The target is a DUF47 family protein from Archaeoglobus sp., with the sequence: MKANERLADAFSLLDLSERLLDEIETAPLGELPRIISLLKKNVRDAKALINDAEAELDNVVKESARREVEDLVIYDEWAGRNEELLKEISKINKSL

The starting binder is a nanobody (VHH), numbered sequentially along its chain: EVQLVESGGGLVQAGGSLRLSCVASGIDISYDPMAWYRQPPGNERDWVATILPYTTQYADSVKGRFTVSRDNAKNTLYLQMNSLEPEDTATYYCWDYDNPIWGQGTLVTVSS

Modelled complex:
Amino acid sequence: MKANERLADAFSLLDLSERLLDEIETAPLGELPRIISLLKKNVRDAKALINDAEAELDNVVKESARREVEDLVIYDEWAGRNEELLKEISKINKSL
Amino acid sequence: EVQLVESGGGLVQAGGSLRLSCVASGIDISYDPMAWYRQPPGNERDWVATILPYTTQYADSVKGRFTVSRDNAKNTLYLQMNSLEPEDTATYYCWDYDNPIWGQGTLVTVSS
């Protein structure tokens, strides 16, 4: 499940939680245990979805940064090799 | 007119299975947060399961035994109930949080 899908469902659970809070104002006393229990679960599950979405986004950022570091390492190795070649060419030119 | 009609209830032995259906008319339920509730005889309604666009939730008492799903082409919500126990005896209702109406429900009786 993608981060945006997790966040969409998390917002839905928070929306339902707001409706449960409104329901408390008019609910019969016998209904309150059900409403409170579901409210707690919805908030808990919304937090879990947000945490999972954050973890997925963090992995995407780390993978992008790893690729960028890998590209920089390849460039640095290329640049270092080219620098060595230029030094060798310079030595040859000075001997002439 | 908006209606939710539950069906598929009946008498079943403990350990058995049933599949409940909830057919919606007058509304499109495809992306709505939907739920199943149940009311045991002489008790208040209990929450059973919720289906969201991408995930589902279950009450602890039914987790691993019940599965909520929907078929958007048929505008129908389902509840697959496996490993039924006498404590699952209740009238079962579907619920659309965006169109809050109660249907007549469907009675499930689980015998020992």
């Amino acid at each position: 499940m993608k981060a945006n899908e997790r966040l969409a469902d998390a917002f839905s659970l928070l929306d339902l939680s707001e409706r449960l809070l409104d329901e408390i104002e008019t609910a019969p006393l016998g209904e309150l245990p059900r409403i409170i229990s579901l409210l707690k679960k919805n908030v808990r599950d919304a937090k879990a979805l947000i945490n999972d979405a954050e973890a997925e986004l963090d992995n995407v950022v780390k993978e992008s940064a790893r690729r960028e570091v890998e590209d920089l390492v390849i460039y640095d190795e290329w640049a270092g090799r080219n620098e060595e070649l230029l030094k060798e060419i310079s030595k040859i030119n000075k001997s002439l | 007119e908006v209606q939710l009609v539950e069906s598929g209830g009946g008498l079943v032995q403990a350990g058995g299975s049933l599949r409940l259906s909830c057919v919606a008319s007058g509304i499109d339920i495809s992306y709505d947060p939907m739920a199943w509730y149940r009311q045991p005889p002489g008790n208040e309604r209990d929450w059973v399961a919720t289906i969201l666009p991408y995930t589902t939730q279950y009450a602890d008492s039914v987790k691993g035994r019940f599965t909520v799903s929907r078929d958007n082409a048929k505008n129908t919500l389902y509840l697959q109930m496996n490993s039924l126990e006498p404590e699952d005896t209740a009238t079962y209702y579907c619920w659309d949080y965006d169109n809050p109406i109660w249907g007549q429900g469907t009675l499930v009786t689980v015998s020992s």

All structures and binding effects described here are computed rather than measured.

The first design tests Y54S, in the binder's CDR2, and the predicted effect on binding is strongly unfavorable. In the starting complex, Y54 rests against target M1, E5 and D9 and forms a backbone hydrogen bond to D9. With serine, no reliable binding arrangement emerges, which suggests that the surface supplied by the ring matters. The starting design remains the running best.

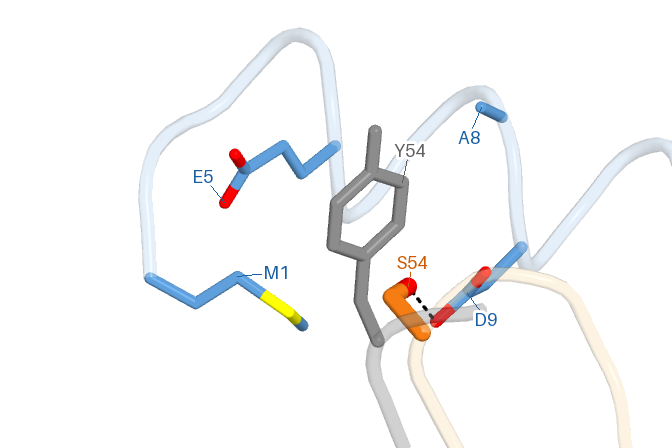
Y54S beside target M1, E5, A8 and D9, with the old side chain gray, the new one orange and target residues blue. These views use one predicted model apiece and draw its polar contacts as dashes; only those that persist from model to model count as bonds in the text.

One would expect the design combining L52N and P53H in CDR2 with Y97L in CDR3 to bind far more weakly than the running best. Originally, binder L52 lies against target D9 and L13, P53 grazes target D9, and Y97 meets target L16 and R19. The variant cannot be placed with confidence, and no single change can be blamed.

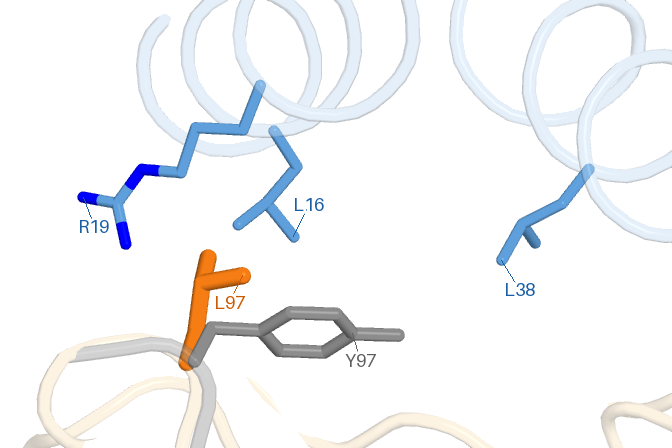
Y97L near target L16, R19 and L38, with the variant superimposed on the earlier design's pose.

For P33W, in CDR1, the computed effect on binding is severely unfavorable. The compact proline sits against target L16, whereas the tryptophan variant has no dependable pose. A large indole may not fit here, or the loop may need the backbone restraint of proline.

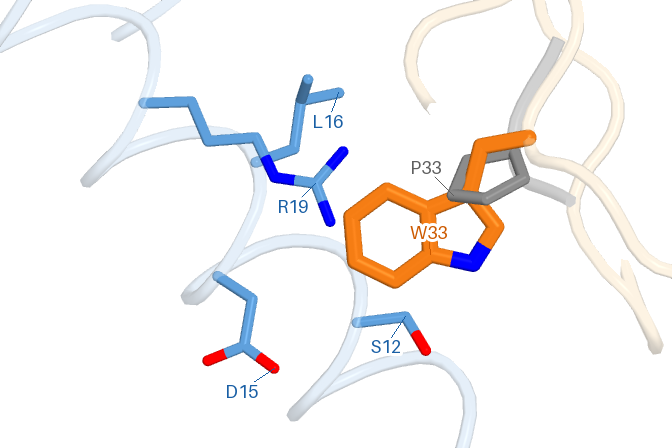
P33W with target S12, D15, L16 and R19.

In terms of predicted binding, Y97L alone makes the binder superior to the running best. Leucine keeps tyrosine's contact with target L16 and its backbone hydrogen bond to target R19, and adds packing against D15 and R19. Elsewhere, binder Y54, Q57 and W95 gain contacts with target A8, K41 and L16, respectively, while binder D98 loses its salt bridge to R19. Leucine seems to let the binder settle more closely against the helix, outweighing the lost charge pair. The change is carried forward.

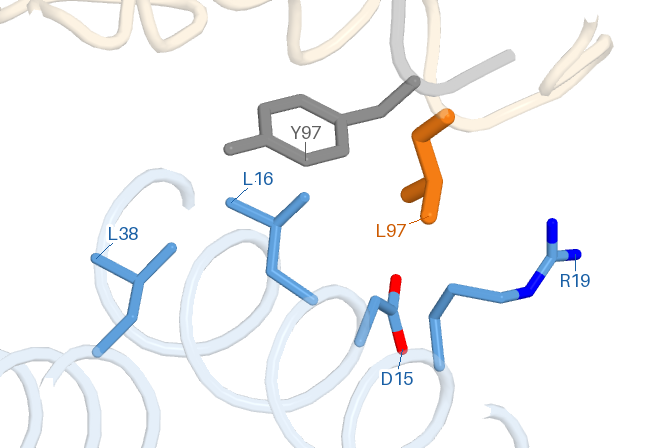
Y97L with target D15, L16, R19 and L38.

What T55S in CDR2 and N99S and P100N in CDR3 do together is boost predicted binding, and this design becomes the running best. S55 retains the backbone and side-chain hydrogen bonds to target D9 but gives up threonine's contact with target M1. Binder position 99 has no lasting contact in either form, and N100 leans on target R19 as proline did. A salt bridge appears between binder framework residue R45 and target E31 and may contribute, since the local contacts do not explain the gain.

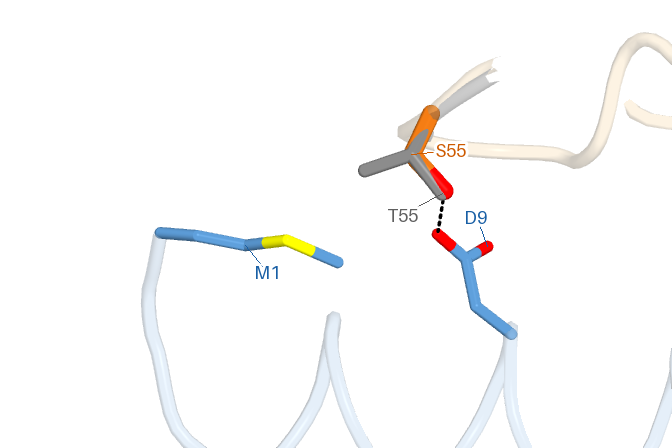
T55S with target M1 and D9.

Made on this new background, the Y54S variant is modelled as a worse binder than the running best. Serine still touches target E5 and keeps the backbone hydrogen bond to target D9, but tyrosine's packing against A8 and D9 disappears. Binder P53 picks up contact with D9, while binder Q57 loses its hydrogen bond to target N42. A defined complex survives this time, yet the small side chain apparently covers too little of the helix.

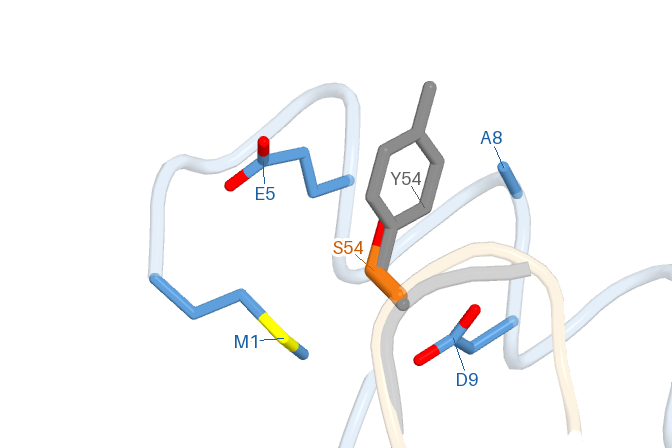
Y54S with target M1, E5, A8 and D9.

When L97G is evaluated for its effect on binding, the prediction is unfavorable. Glycine preserves the backbone hydrogen bond to target R19 but has no side chain to lay against D15, L16 and R19. Binder D98 gains a backbone hydrogen bond to R19, and binder Q57 loses its hold on target K41 and N42. Backbone bonding appears to be an inadequate substitute for leucine's packing.

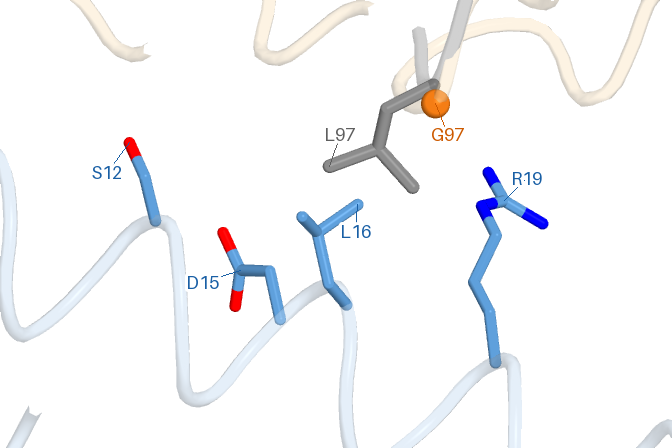
L97G with target S12, D15, L16 and R19.

One would expect the L97W variant to bind about as tightly as the running best. Tryptophan covers the same target residues, D15, L16 and R19, keeps the backbone hydrogen bond to R19, and adds a hydrogen bond to the backbone of D15. The site evidently has room for a large ring, and covering this patch may matter more than the extra bond. Leucine is retained.

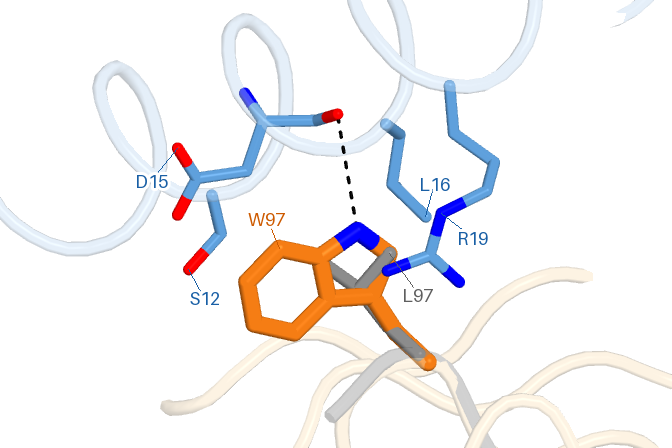
L97W with target S12, D15, L16 and R19.

The computed effect of combining P33L, L52T and L97D, one in each CDR, is strongly unfavorable. In the running best, P33 contacts target S12 and L16, L52 contacts target D9 and L13, and L97 spans target D15, L16 and R19. The variant yields no trustworthy complex. Aspartate would bring negative charge close to D15 and the nonpolar L16, although its share of the loss cannot be separated.

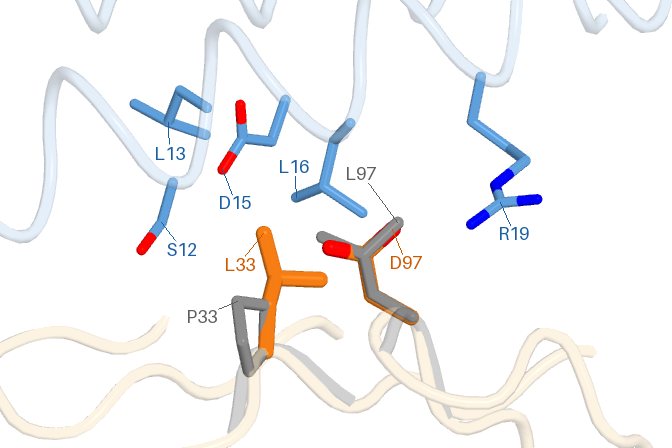
L97D and P33L near target S12, L13, D15, L16 and R19, with the variant overlaid on the earlier design's pose.

In terms of modelled binding, P33F, Y54F and L97E together make the binder far inferior to the running best. Its position on the target becomes uncertain. The changes enlarge the residue facing target S12 and L16, remove the hydroxyl from the ring beside target E5, A8 and D9, and put an acid next to target D15. Any of these could be costly.

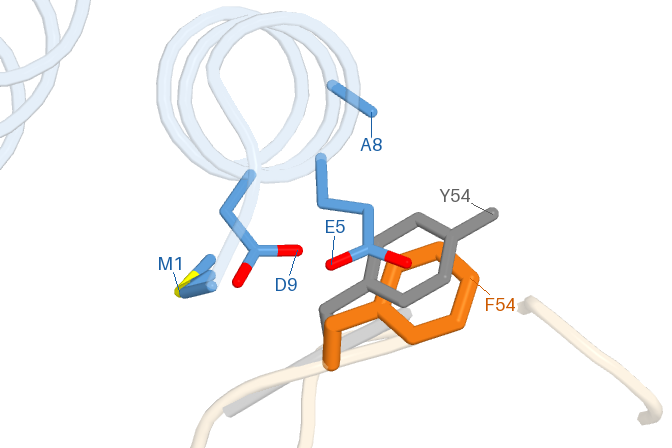
Y54F near target M1, E5, A8 and D9, with the variant placed in the earlier design's pose.

What Y54L does is sharply reduce predicted binding. Tyrosine's contacts with target E5, A8 and D9 give way to a complex too uncertain to interpret. A branched aliphatic group may fit poorly where a flat ring lay. Lost size cannot be the whole explanation, because the smaller serine does less harm on the same background.

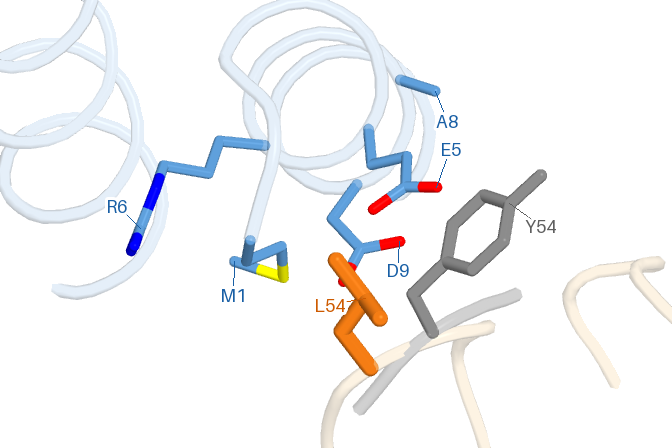
Y54L with target M1, E5, R6, A8 and D9.

The variant carrying T50N and L52E in CDR2 and W95R in CDR3 is predicted to be a much worse binder than the running best. Beforehand, T50 only brushes target L16, L52 rests on target D9 and L13, and W95 lies against target L16 and R19. Afterward, no convincing pose is found. Glutamate near D9 and arginine near R19 would each replace hydrophobic packing with a like charge, a plausible cause that this design does not isolate.

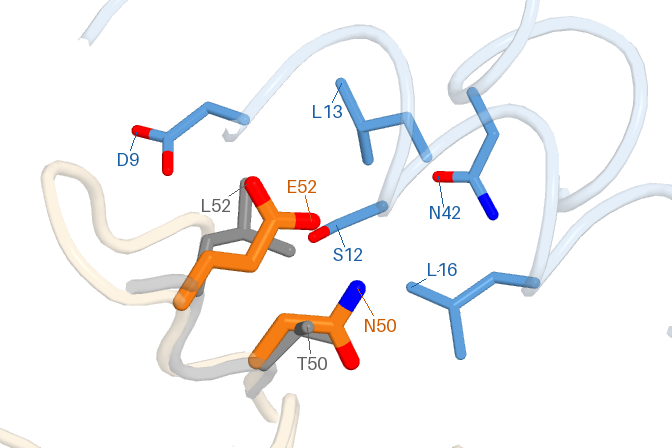
L52E and T50N near target D9, S12, L13, L16 and N42, with the variant superimposed on the earlier design's pose.

The reversion S55T is evaluated next, and its predicted effect is neutral. Threonine makes the same hydrogen bonds to target D9 and regains contact with target M1, without evident benefit. Either hydroxyl residue seems to serve, which implies that the earlier joint gain owes more to N99S, P100N or both. Serine stays in the running best.

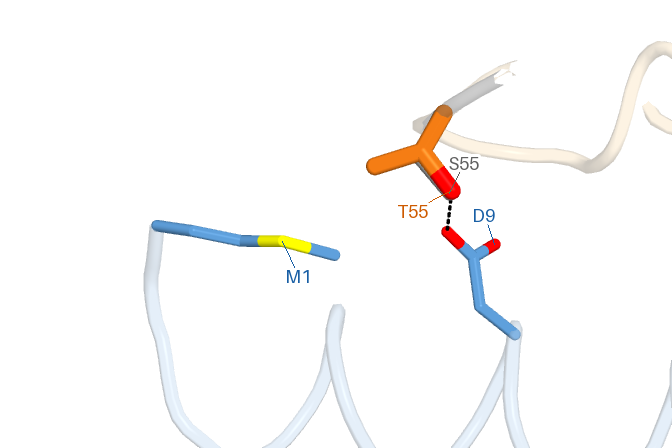
S55T with target M1 and D9.

One would expect the design with P53I, Y54W and L97A to bind much more weakly than the running best. I53 gains a backbone hydrogen bond to target D9, and W54 keeps tyrosine's interactions with target E5 and D9 but loses A8. A97 retains its backbone bond to target R19 yet packs only against L16, and binder Y37 parts from target R34. Thinner packing across the interface probably explains the decline, though the changes cannot be weighed individually.

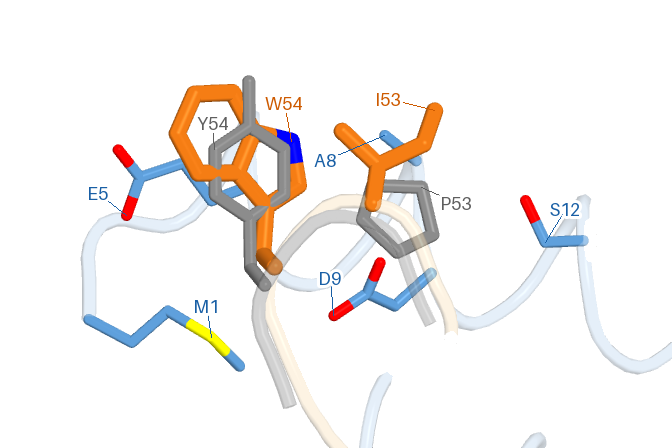
Y54W and P53I with target M1, E5, A8, D9 and S12.

For W95L, in CDR3, the computed effect on binding is strongly unfavorable. Tryptophan reaches target L16 and R19, whereas leucine makes no persistent contact. Binder Y37, E44 and L97 also lose their packing against target R34, G30 and D15, respectively, and the return of the salt bridge between binder D98 and target R19 does not compensate. The broad indole may help seat both CDR3 and the adjoining framework.

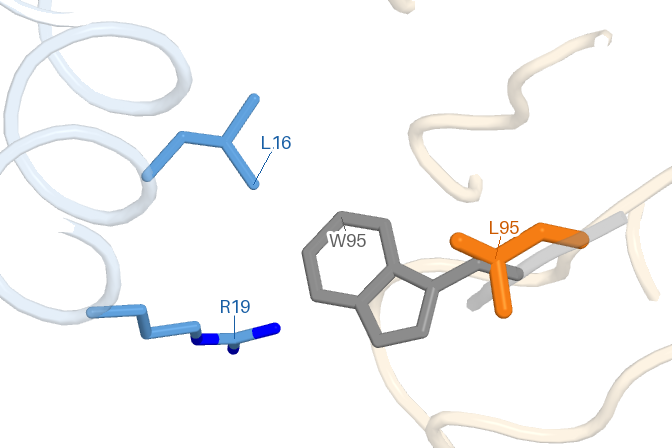
W95L with target L16 and R19.

As far as predicted binding goes, P53D, Y54F and L97I leave the binder greatly inferior to the running best. P53 originally skims target D9 and S12, while Y54 and L97 cover the patches around target A8 and L16. With no credible pose for the variant, the cause is unresolved, though repulsion between binder D53 and target D9 is one candidate.

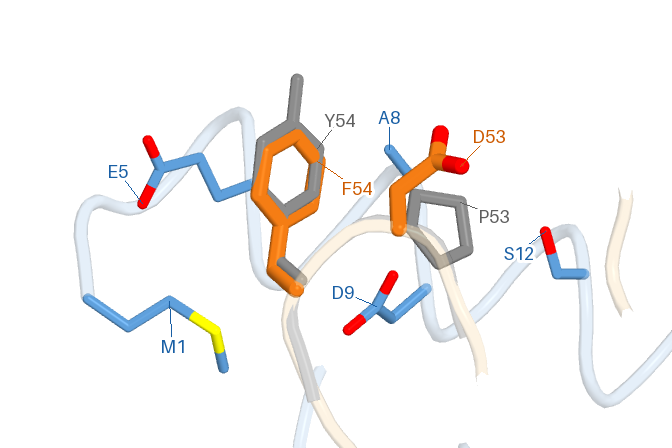
Y54F and P53D with target M1, E5, A8, D9 and S12.

What S55G does is greatly weaken modelled binding. Serine engages target D9 through both backbone and side chain, and the glycine variant has no well-defined placement. Given that threonine is tolerated, the missing hydroxyl is a likely cause, perhaps compounded by a more flexible CDR2.

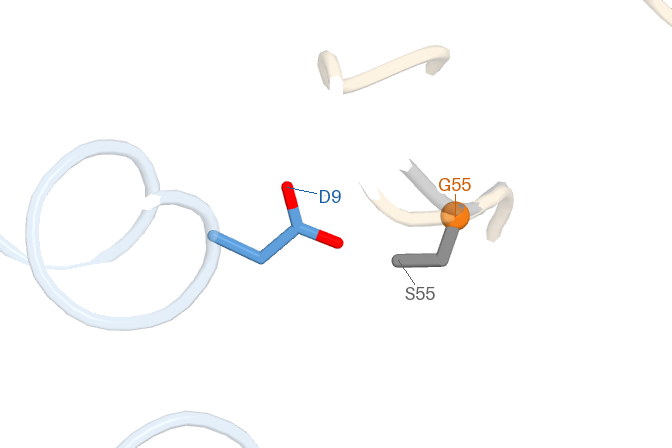
S55G near target D9, with the variant overlaid on the earlier design's pose.

The L52W variant is expected to be a far worse binder than the running best. Leucine fits against target D9 and L13, but with tryptophan the complex cannot be modelled reliably. Since both side chains are hydrophobic, the result points to limited room at this site.

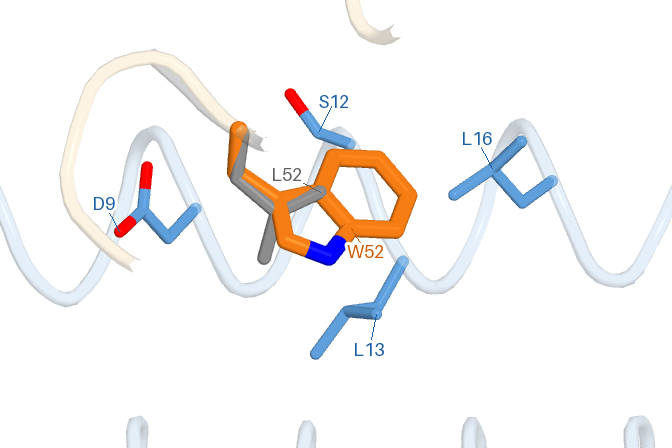
L52W near target D9, S12, L13 and L16, with the variant placed in the earlier design's pose.

When L52I, S55D and N100D are evaluated together, the prediction is strongly unfavorable. In the running best, L52 meets target D9 and L13, S55 hydrogen-bonds to D9, and N100 touches target R19. The variant settles into no clear arrangement. Aspartate at binder position 55 would confront D9 with a like charge in place of a hydroxyl donor, but the other changes may also contribute.

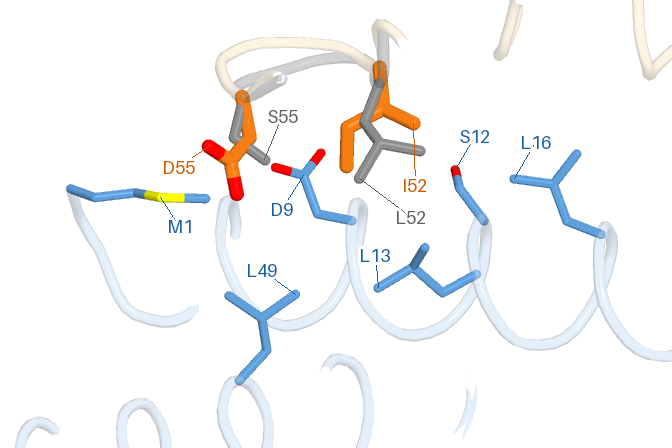
L52I and S55D near target M1, D9, S12, L13, L16 and L49, with the variant superimposed on the earlier design's pose.

The best design overall carries T55S, Y97L, N99S and P100N. It is predicted to bind far better than the starting nanobody, with moderate confidence in the modelled interface. Its sequence is: EVQLVESGGGLVQAGGSLRLSCVASGIDISYDPMAWYRQPPGNERDWVATILPYSTQYADSVKGRFTVSRDNAKNTLYLQMNSLEPEDTATYYCWDLDSNIWGQGTLVTVSS

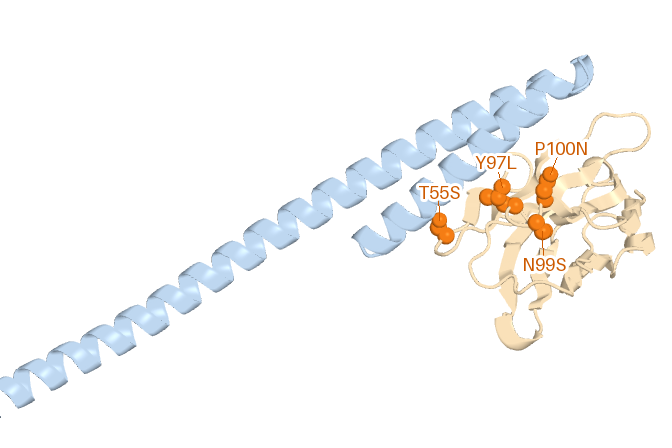
The whole final complex, with the target pale blue, the binder pale orange and side chains that differ from the start as orange spheres.

The predictions favor a binder that closely covers the target's helical surface from E5 to R19. In CDR2, this means leucine at 52 against target D9 and L13, tyrosine at 54 across target E5, A8 and D9, and serine or threonine at 55 to hydrogen-bond with D9. Around target L16 and R19, they favor the compact proline at binder position 33, tryptophan at 95, and leucine or tryptophan at 97, either of which also reaches target D15. Binder S99 and N100 are supported only as a pair.

The rest of the modelled interface is not probed by direct changes. Binder Y37, E44 and W47 lie against target R34, G30, and L38 with K41, respectively. Binder R45 forms salt bridges with target E23 and E31, and binder Q57 hydrogen-bonds to target N42 and D45.

The predictions disfavor bulky rings at binder positions 33 and 52, loss of the aromatic side chain at 54 or 95, and glycine at 55 or 97. Acidic residues facing target D9 or D15 also look best avoided, although that evidence comes only from combined changes. On this surface, an added hydrogen bond or salt bridge is not expected to make up for the loss of well-fitted packing.